# Substitutions in a minibinder against a cupin domain protein

The target is a cupin type-2 domain-containing protein from Pseudomonadota, possibly a single domain of it. The site spans strands that expose both nonpolar and charged side chains, together with neighbouring proline-rich loops.

Target sequence: MARTRVVRNGEGAVVAPWRVKSSGDLSDGRFDLMVGEVPYRSGPPLHRHEDQEDTFYVLEGVLTVQGDDEIFEAGPGDFVTFPPGVAHTFDNLEPGQPPVRVLNIMTPGGYDRAIAAFNELGAQMADLAKAQAVGKRFKVEIVGPPIHEKLG

Starting binder, 90 residues: SDELLEELIDILAEFLVKYGKDLAKKFIQLFIFFYAKPTIDDAKDTGKDFEDVFKRYYASFMEQFGDVDFGDKKKMTKEELKEEIKKVVN

Predicted complex (target, then binder):
């Protein structure tokens, strides 16, 4: 029987660097909701999701985002969504800025398991063939470098 | 180079001994994996003192993950910290 779920501030499973408030397992596949932060020049490679929409809501700080060939900034209260197939990434490019705090929503859910699988690779994420193999299991394709490596 | 990496490991271990009292091994590994490079890059790009930058990133990490129970906490020596850092970066 379905019931109201509450996950308090500071609670939720850690799938680093995210704190998971909801996931596909908890929401019957409907969505993931994770809270985390983006330290300076820590953004991921440019990637796309085959079947998931990837959404960011900025809680604190200024996030640099890329969708396809467009790069722009998002500040507190801004909403950015990347439909399936759109190549995207994000980063914190302001020296001295504290880690940017973000809420990430994936629809449908299941991406927390992808993050866990990428974390199991650890330093082997630098091996593109291995990273792509993990991505393929979760319908994620790596298609370019992080913004901070592109902009120098 | 391996020499630069060893120096960075030594510096990170030095500051974790100084500021990271009674931390679990997994806590330290998480900091190193996600926060060490940002600390180095920010210090380089701002030109600020590494200790000041380290303290800021460590404080941010503690705000985000300081309430998480990673298991057995203990005070670690600099040598023990260097070994934990090496496990993450290698």
């Amino acid at each position: 029987m379905a019931r109201t779920r509450v996950v308090r501030n500071g609670e939720g499973a850690v799938v680093a660097p995210w704190r998971v408030k909801s996931s596909g397992d908890l929401s019957d596949g409907r969505f993931d909701l994770m809270v985390g932060e983006v330290p300076y020049r820590s953004g991921p490679p440019l990637h796309r999701h085959e079947d998931q929409e990837d959404t960011f809501y900025v809680l604190e700080g200024v996030l640099t985002v890329q969708g396809d060939d467009e790069i722009f900034e998002a500040g507190p209260g801004d909403f950015v969504t990347f439909p399936p197939g759109v190549a995207h990434t994000f980063d914190n490019l302001e020296p001295g800025q504290p880690p940017v705090r973000v809420l990430n929503i994936m629809t449908p859910g299941g991406y927390d398991r992808a993050i866990a699988a990428f974390n199991e690779l650890g330093a082997q994420m630098a091996d593109l063939a291995k990273a792509q193999a993990v991505g393929k299991r979760f319908k994620v394709e790596i298609v370019g470098p992080p913004i901070h490596e592109k902009l120098g | 180079s391996d020499e630069l990496l060893e120096e960075l490991i030594d510096i990170l271990a030095e500051f974790l001994v100084k500021y990271g009292k009674d931390l679990a091994k997994k806590f330290i590994q998480l900091f190193i994996f996600f926060y060490a490079k940002p600390t180095i890059d920010d210090a380089k790009d701002t030109g600020k003192d590494f200790e000041d930058v380290f303290k800021r990133y460590y404080a941010s990490f503690m705000e985000q993950f300081g309430d998480v129970d990673f298991g057995d906490k203990k005070k670690m020596t600099k040598e023990e910290l260097k070994e934990e850092i090496k496990k993450v970066v290698n």

All structures and effects on binding described here are computed, not measured.

Helix 2 of the binder lies along target Pro39 and Tyr40, while helix 3 and the following loop reach target Pro99, Val14 and Arg19. Each variant is made from the parent, meaning the best design so far.

## Asparagine in place of Asp45

With asparagine at position 45, the prediction is a far looser binder than the parent. Binder Asp45 hydrogen-bonds to target Tyr40 and rests against both that residue and Pro95. Asparagine keeps the Tyr40 contacts but loses Pro95. Since the two side chains are nearly the same size, the missing negative charge may matter.

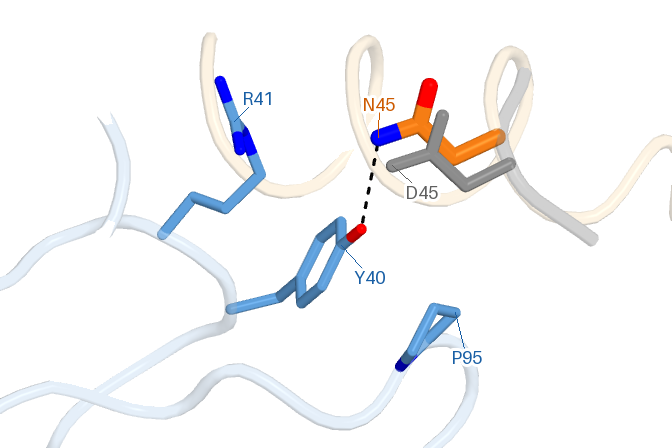
Asparagine (orange) in place of Asp45 (gray), with target Tyr40, Arg41 and Pro95 (blue). Here and below, any dashes link polar atoms that lie close in one sampled model; the text follows the consensus of the predictions, so the two can differ.

## Histidine in place of Tyr57

After histidine replaces Tyr57, the binder is expected to lose affinity relative to the parent. The tyrosine, on helix 3, lies against target Pro99, which histidine only grazes, and binder Lys37 now sits near the like-charged target Arg41. Aromatic faces pair well with proline, and the smaller, more polar ring may be a poorer partner.

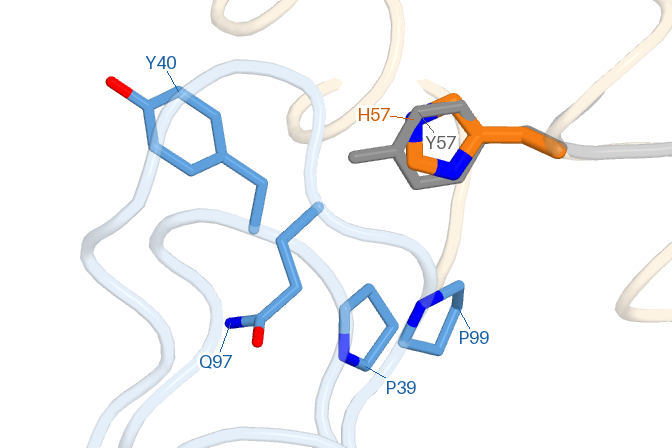
Histidine in place of Tyr57, with target Pro39, Tyr40, Gln97 and Pro99.

## Glycine in place of Tyr35, lysine in place of Arg56, glutamine in place of Phe65

Should these three substitutions be adopted, the target is predicted to be held far more weakly. In the parent, Tyr35 hydrogen-bonds to target Glu37 and touches Pro39, binder Arg56 bonds to the backbone of target Gly96, and binder Phe65 covers target Val14 and Pro17. The variant cannot be placed reliably on the target, and no single substitution can be blamed.

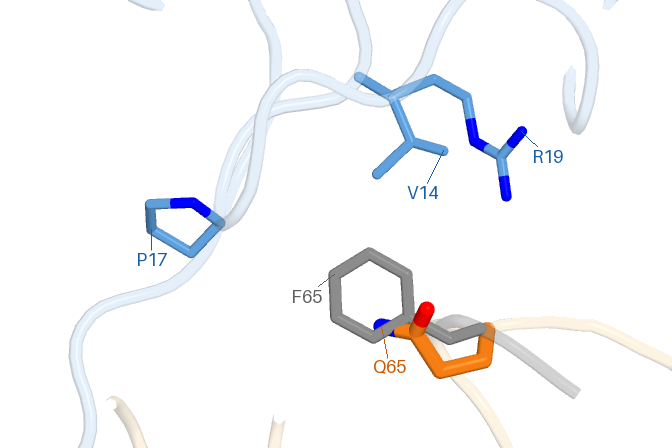
Glutamine in place of Phe65, laid onto the parent's pose, with target Val14, Pro17 and Arg19.

## Serine in place of Ala24

Set against the parent, the Ser24 variant is predicted to bind more tightly, and it becomes the new parent. Neither alanine nor serine at this loop position makes a lasting contact with the target, so the contacts do not explain the gain.

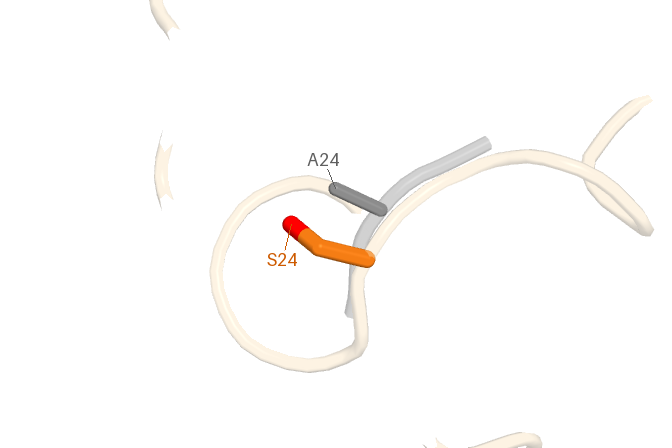
Serine in place of Ala24, with no target residue close enough to be drawn.

## Histidine in place of Tyr57, with Ser24 present

For histidine at position 57 in the new parent, the computed outcome is again a looser binder. This time histidine stays against target Pro99. Merely reaching the proline therefore seems insufficient, and the size or character of the ring probably counts.

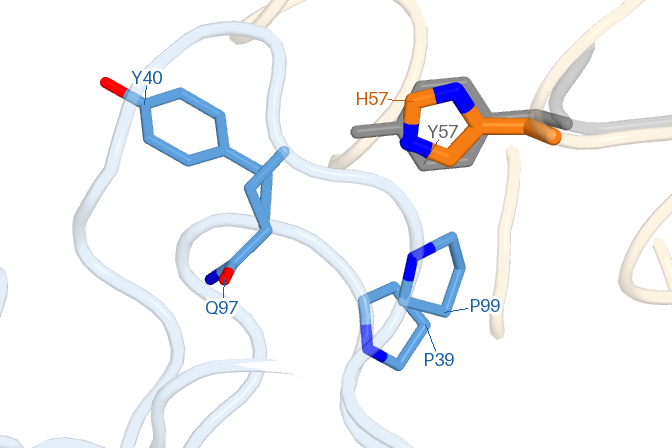
Histidine in place of Tyr57, near target Pro39, Tyr40, Gln97 and Pro99.

## Leucine in place of Asp45

After leucine replaces Asp45, the binder shows a large loss in predicted affinity. No dependable bound arrangement emerges. A leucine side chain cannot supply the hydrogen bond to target Tyr40 and, like asparagine, has no charge. Both results suggest that a carboxylate suits this position.

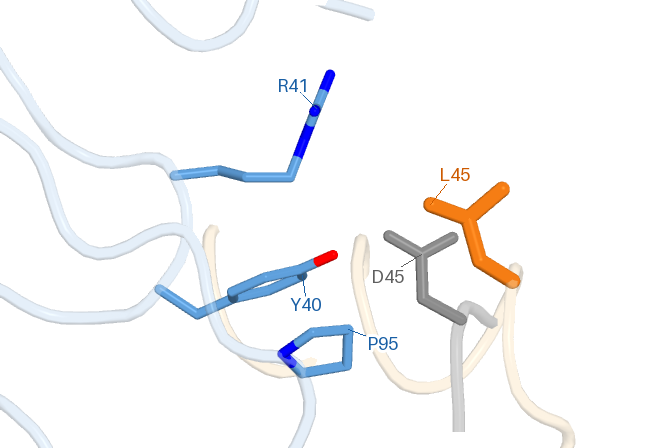
Leucine in place of Asp45, laid onto the parent's pose, with target Tyr40, Arg41 and Pro95.

## Asparagine in place of Asp42

Should asparagine replace Asp42, the modelled hold on the target weakens. This helix 2 residue still touches target Tyr40 and bonds to the Gly96 backbone. Nearby, however, binder Asp41 loses its salt bridge to target Arg41, and binder Tyr35 and Asp45 no longer press against target Glu37 and Pro95, respectively. Removing the charge may subtly reseat the helix.

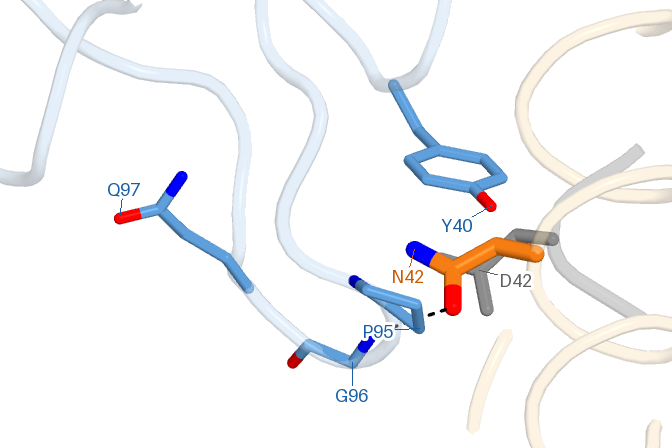
Asparagine in place of Asp42, with target Tyr40, Pro95, Gly96 and Gln97.

## Arginine in place of Glu63

Compared with the parent, the Arg63 variant is computed to bind more tightly, and it is carried forward. The glutamate, on helix 3, has no stable partner on the target. Arginine forms a salt bridge with target Glu60 and lies against target Arg101, despite their like charges. Binder Gln64 gains hydrogen bonds to the backbone of target Pro17 and Val35, and binder Phe65 gains contact with target Arg19.

The three helix 2 contacts lost with Asn42 are lost here too, so their loss need not be decisive. The gains along helix 3 plausibly outweigh it.

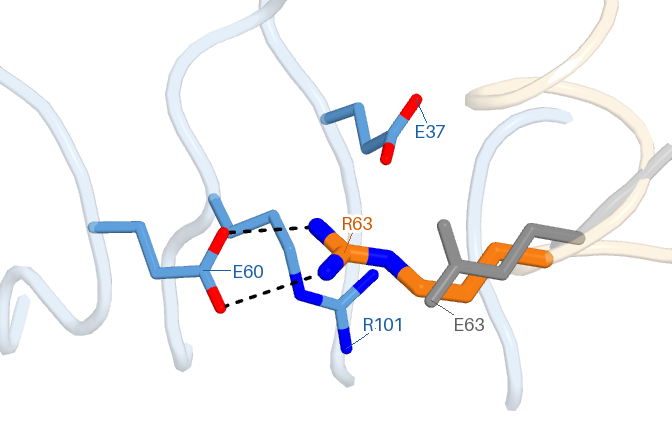
Arginine in place of Glu63, with target Glu37, Glu60 and Arg101.

## Tyrosine in place of Arg56, threonine in place of Ser60, glutamate in place of Arg63

The predicted outcome for this trio is a far looser binder than the parent. Binder Tyr56 trades the bond to target Gly96 for contact with Pro98 and Pro99. Binder Ser60 bonds to target Glu37 and rests on Pro99, whereas threonine scarcely reaches either. Binder Glu63 gives up the salt bridge to target Glu60, and binder Gln64 loses its bonds to target Pro17, Val35 and Arg101. The reversal at position 63 probably contributes, but the shares of the other two are unknown.

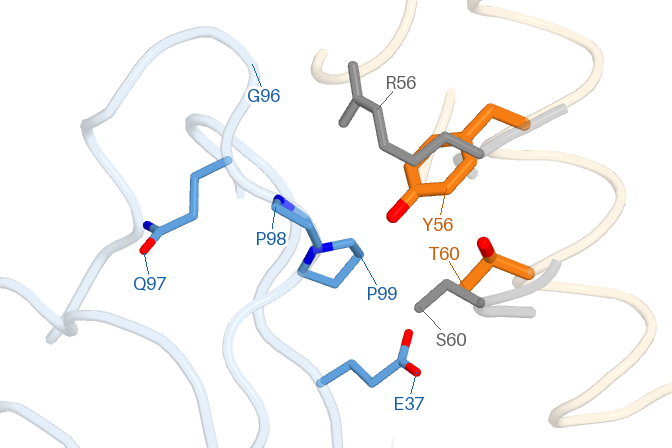
Tyrosine in place of Arg56 and threonine in place of Ser60, with target Glu37, Gly96, Pro98 and Pro99.

## Tyrosine in place of Gln64

After tyrosine replaces Gln64, a large drop in affinity is expected. The glutamine hydrogen-bonds to target Arg101 and to the backbone of Pro17 and Val35. Tyrosine keeps only the main-chain bond to target Arg19 and leans on Gly36, Glu37 and Arg101, while binder Phe65 loses touch with target Arg19. An amide both donates and accepts hydrogen bonds, and added bulk apparently cannot replace that network.

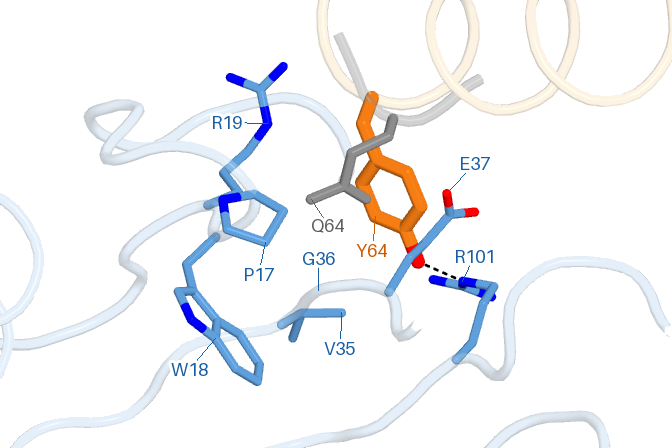
Tyrosine in place of Gln64, with target Pro17, Arg19, Val35, Gly36, Glu37 and Arg101.

## Isoleucine in place of Tyr35

Should isoleucine replace Tyr35, the target is expected to be held far more weakly. The variant has no trustworthy placement. Isoleucine lacks the hydroxyl that bonds to target Glu37 and the flat ring that can meet Pro39, so this single substitution points to tyrosine as an anchor for helix 2.

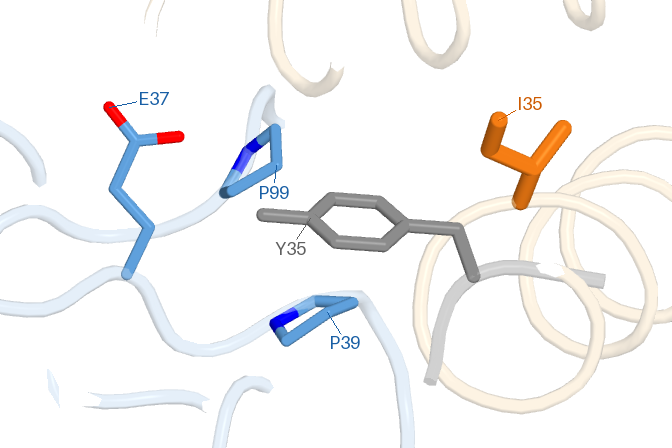
Isoleucine in place of Tyr35, with target Glu37, Pro39 and Pro99.

## Tyrosine in place of Phe61, serine in place of Gln64, glutamate in place of Asp67

Against the parent, this triple variant is predicted to bind more weakly. Either ring at position 61 only brushes target Glu37. Binder Ser64 bonds to target Glu37 and keeps the main-chain bond to Arg19, but loses glutamine's other hydrogen bonds. Binder Glu67 retains neither the aspartate's salt bridge to target Arg19 nor its contact with Gly10. Binder Arg63 and Phe65 also lose some packing. Positions 64 and 67 are the likelier causes, though their effects are not separated.

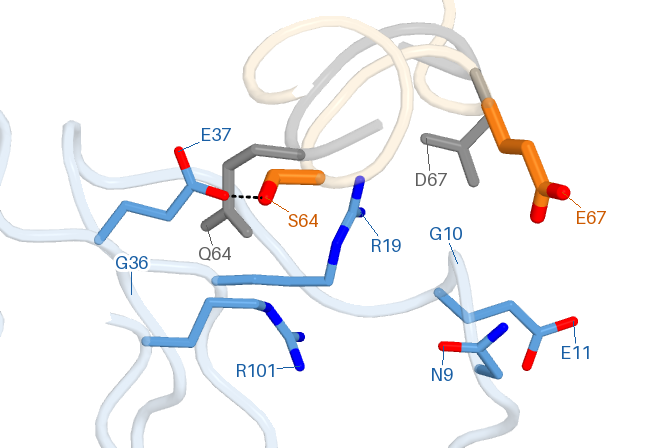
Serine in place of Gln64 and glutamate in place of Asp67, with target Gly10, Arg19, Glu37 and Arg101.

## Tryptophan in place of Asp42

With tryptophan at position 42, the computed result is a far looser binder. The parent's aspartate bonds to the backbone of target Gly96, whereas the variant yields no reliable complex. The bulky ring may not fit beside this target loop, and, as with asparagine, the charge is gone.

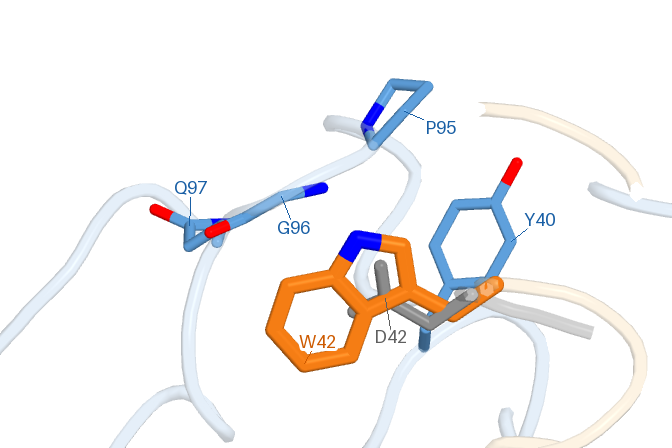
Tryptophan in place of Asp42, with target Tyr40, Pro95, Gly96 and Gln97.

## Asparagine in place of Asp67

After asparagine replaces Asp67, predicted affinity falls below the parent's. This loop residue now hydrogen-bonds to target Arg19 and the Gly10 backbone, but the salt bridge disappears, as does the bond from binder Gln64 to target Arg101. Neutral hydrogen bonds seem an incomplete substitute for the charge pair.

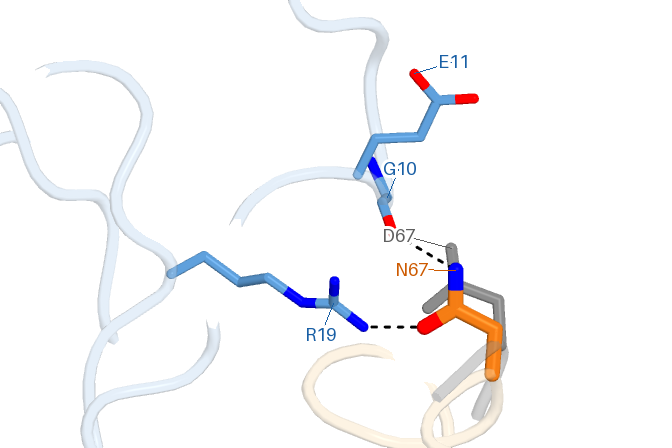
Asparagine in place of Asp67, with target Gly10, Glu11 and Arg19.

## Leucine in place of Phe65

Should leucine replace Phe65, the target is predicted to be held about equally tightly, and the parent stays. Phenylalanine spans target Val14, Pro17 and Arg19. Leucine reaches only Val14, while binder Tyr57 gains contact with target Pro39. A smaller nonpolar side chain appears sufficient here.

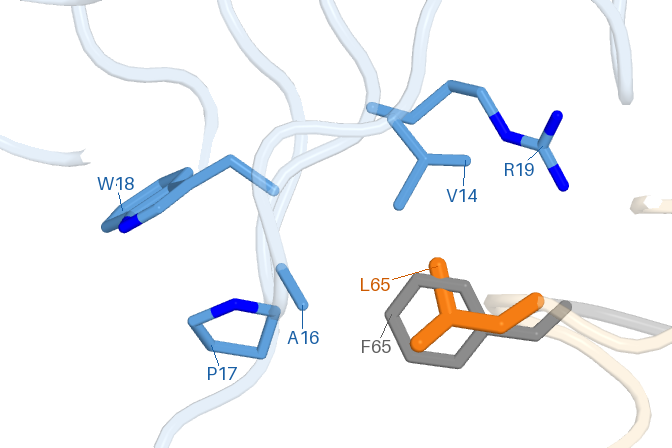
Leucine in place of Phe65, with target Val14, Pro17 and Arg19.

## Aspartate in place of Glu6, serine in place of Gly20, glutamate in place of Lys25

Relative to the parent, this variant is modelled as binding more tightly, and all three substitutions are kept. They lie in helix 1, the following loop and helix 2, respectively. None engages the target steadily before or after, so the contacts offer no explanation, and none can be credited alone.

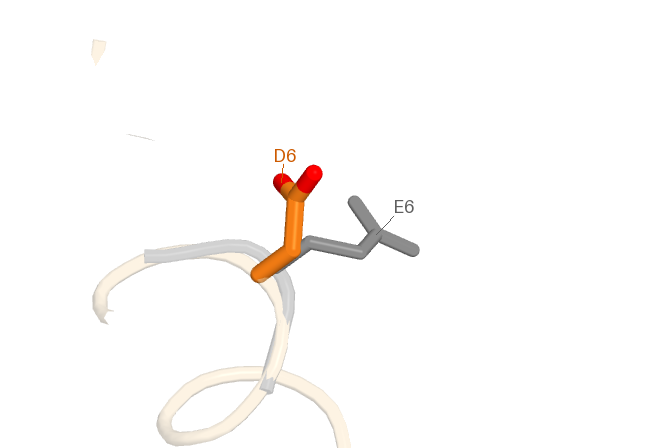
Aspartate in place of Glu6, with no target residue close enough to be drawn.

## The final design and what the target wants

The best design carries Asp6, Ser20, Ser24, Glu25 and Arg63. It is predicted to bind far better than the starting design, with a confidently modelled interface.

Final sequence: SDELLDELIDILAEFLVKYSKDLSEKFIQLFIFFYAKPTIDDAKDTGKDFEDVFKRYYASFMRQFGDVDFGDKKKMTKEELKEEIKKVVN

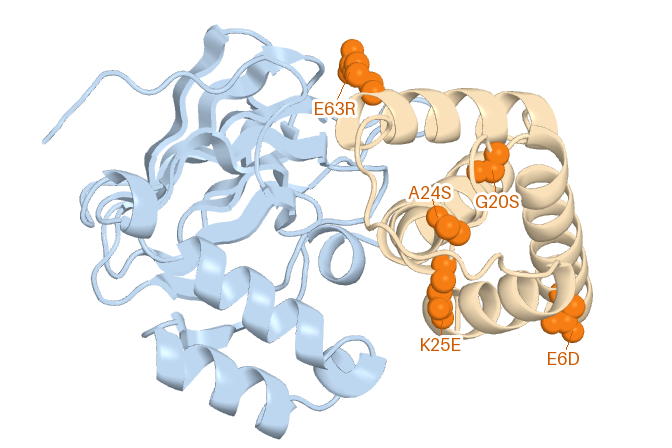
The final complex, with the target pale blue, the binder pale orange and side chains that differ from the start as orange spheres.

On binder helix 2, the predictions favor tyrosine at position 35 against target Glu37 and Pro39, and aspartates at 42 and 45 to bond with target Gly96 and Tyr40. On helix 3, they favor tyrosine at 57 over target Pro99, arginine at 63, which in the final design pairs with target Glu37 as well as Glu60, and glutamine at 64 to bond with the target backbone. Position 65 accepts phenylalanine or leucine against target Val14, and aspartate at 67 suits target Arg19.

The predictions disfavor neutralizing these aspartates, shrinking either tyrosine, or placing a large ring at 42 or 64. They also reward some substitutions at positions without steady target contact, which are worth exploring while the interface anchors are preserved.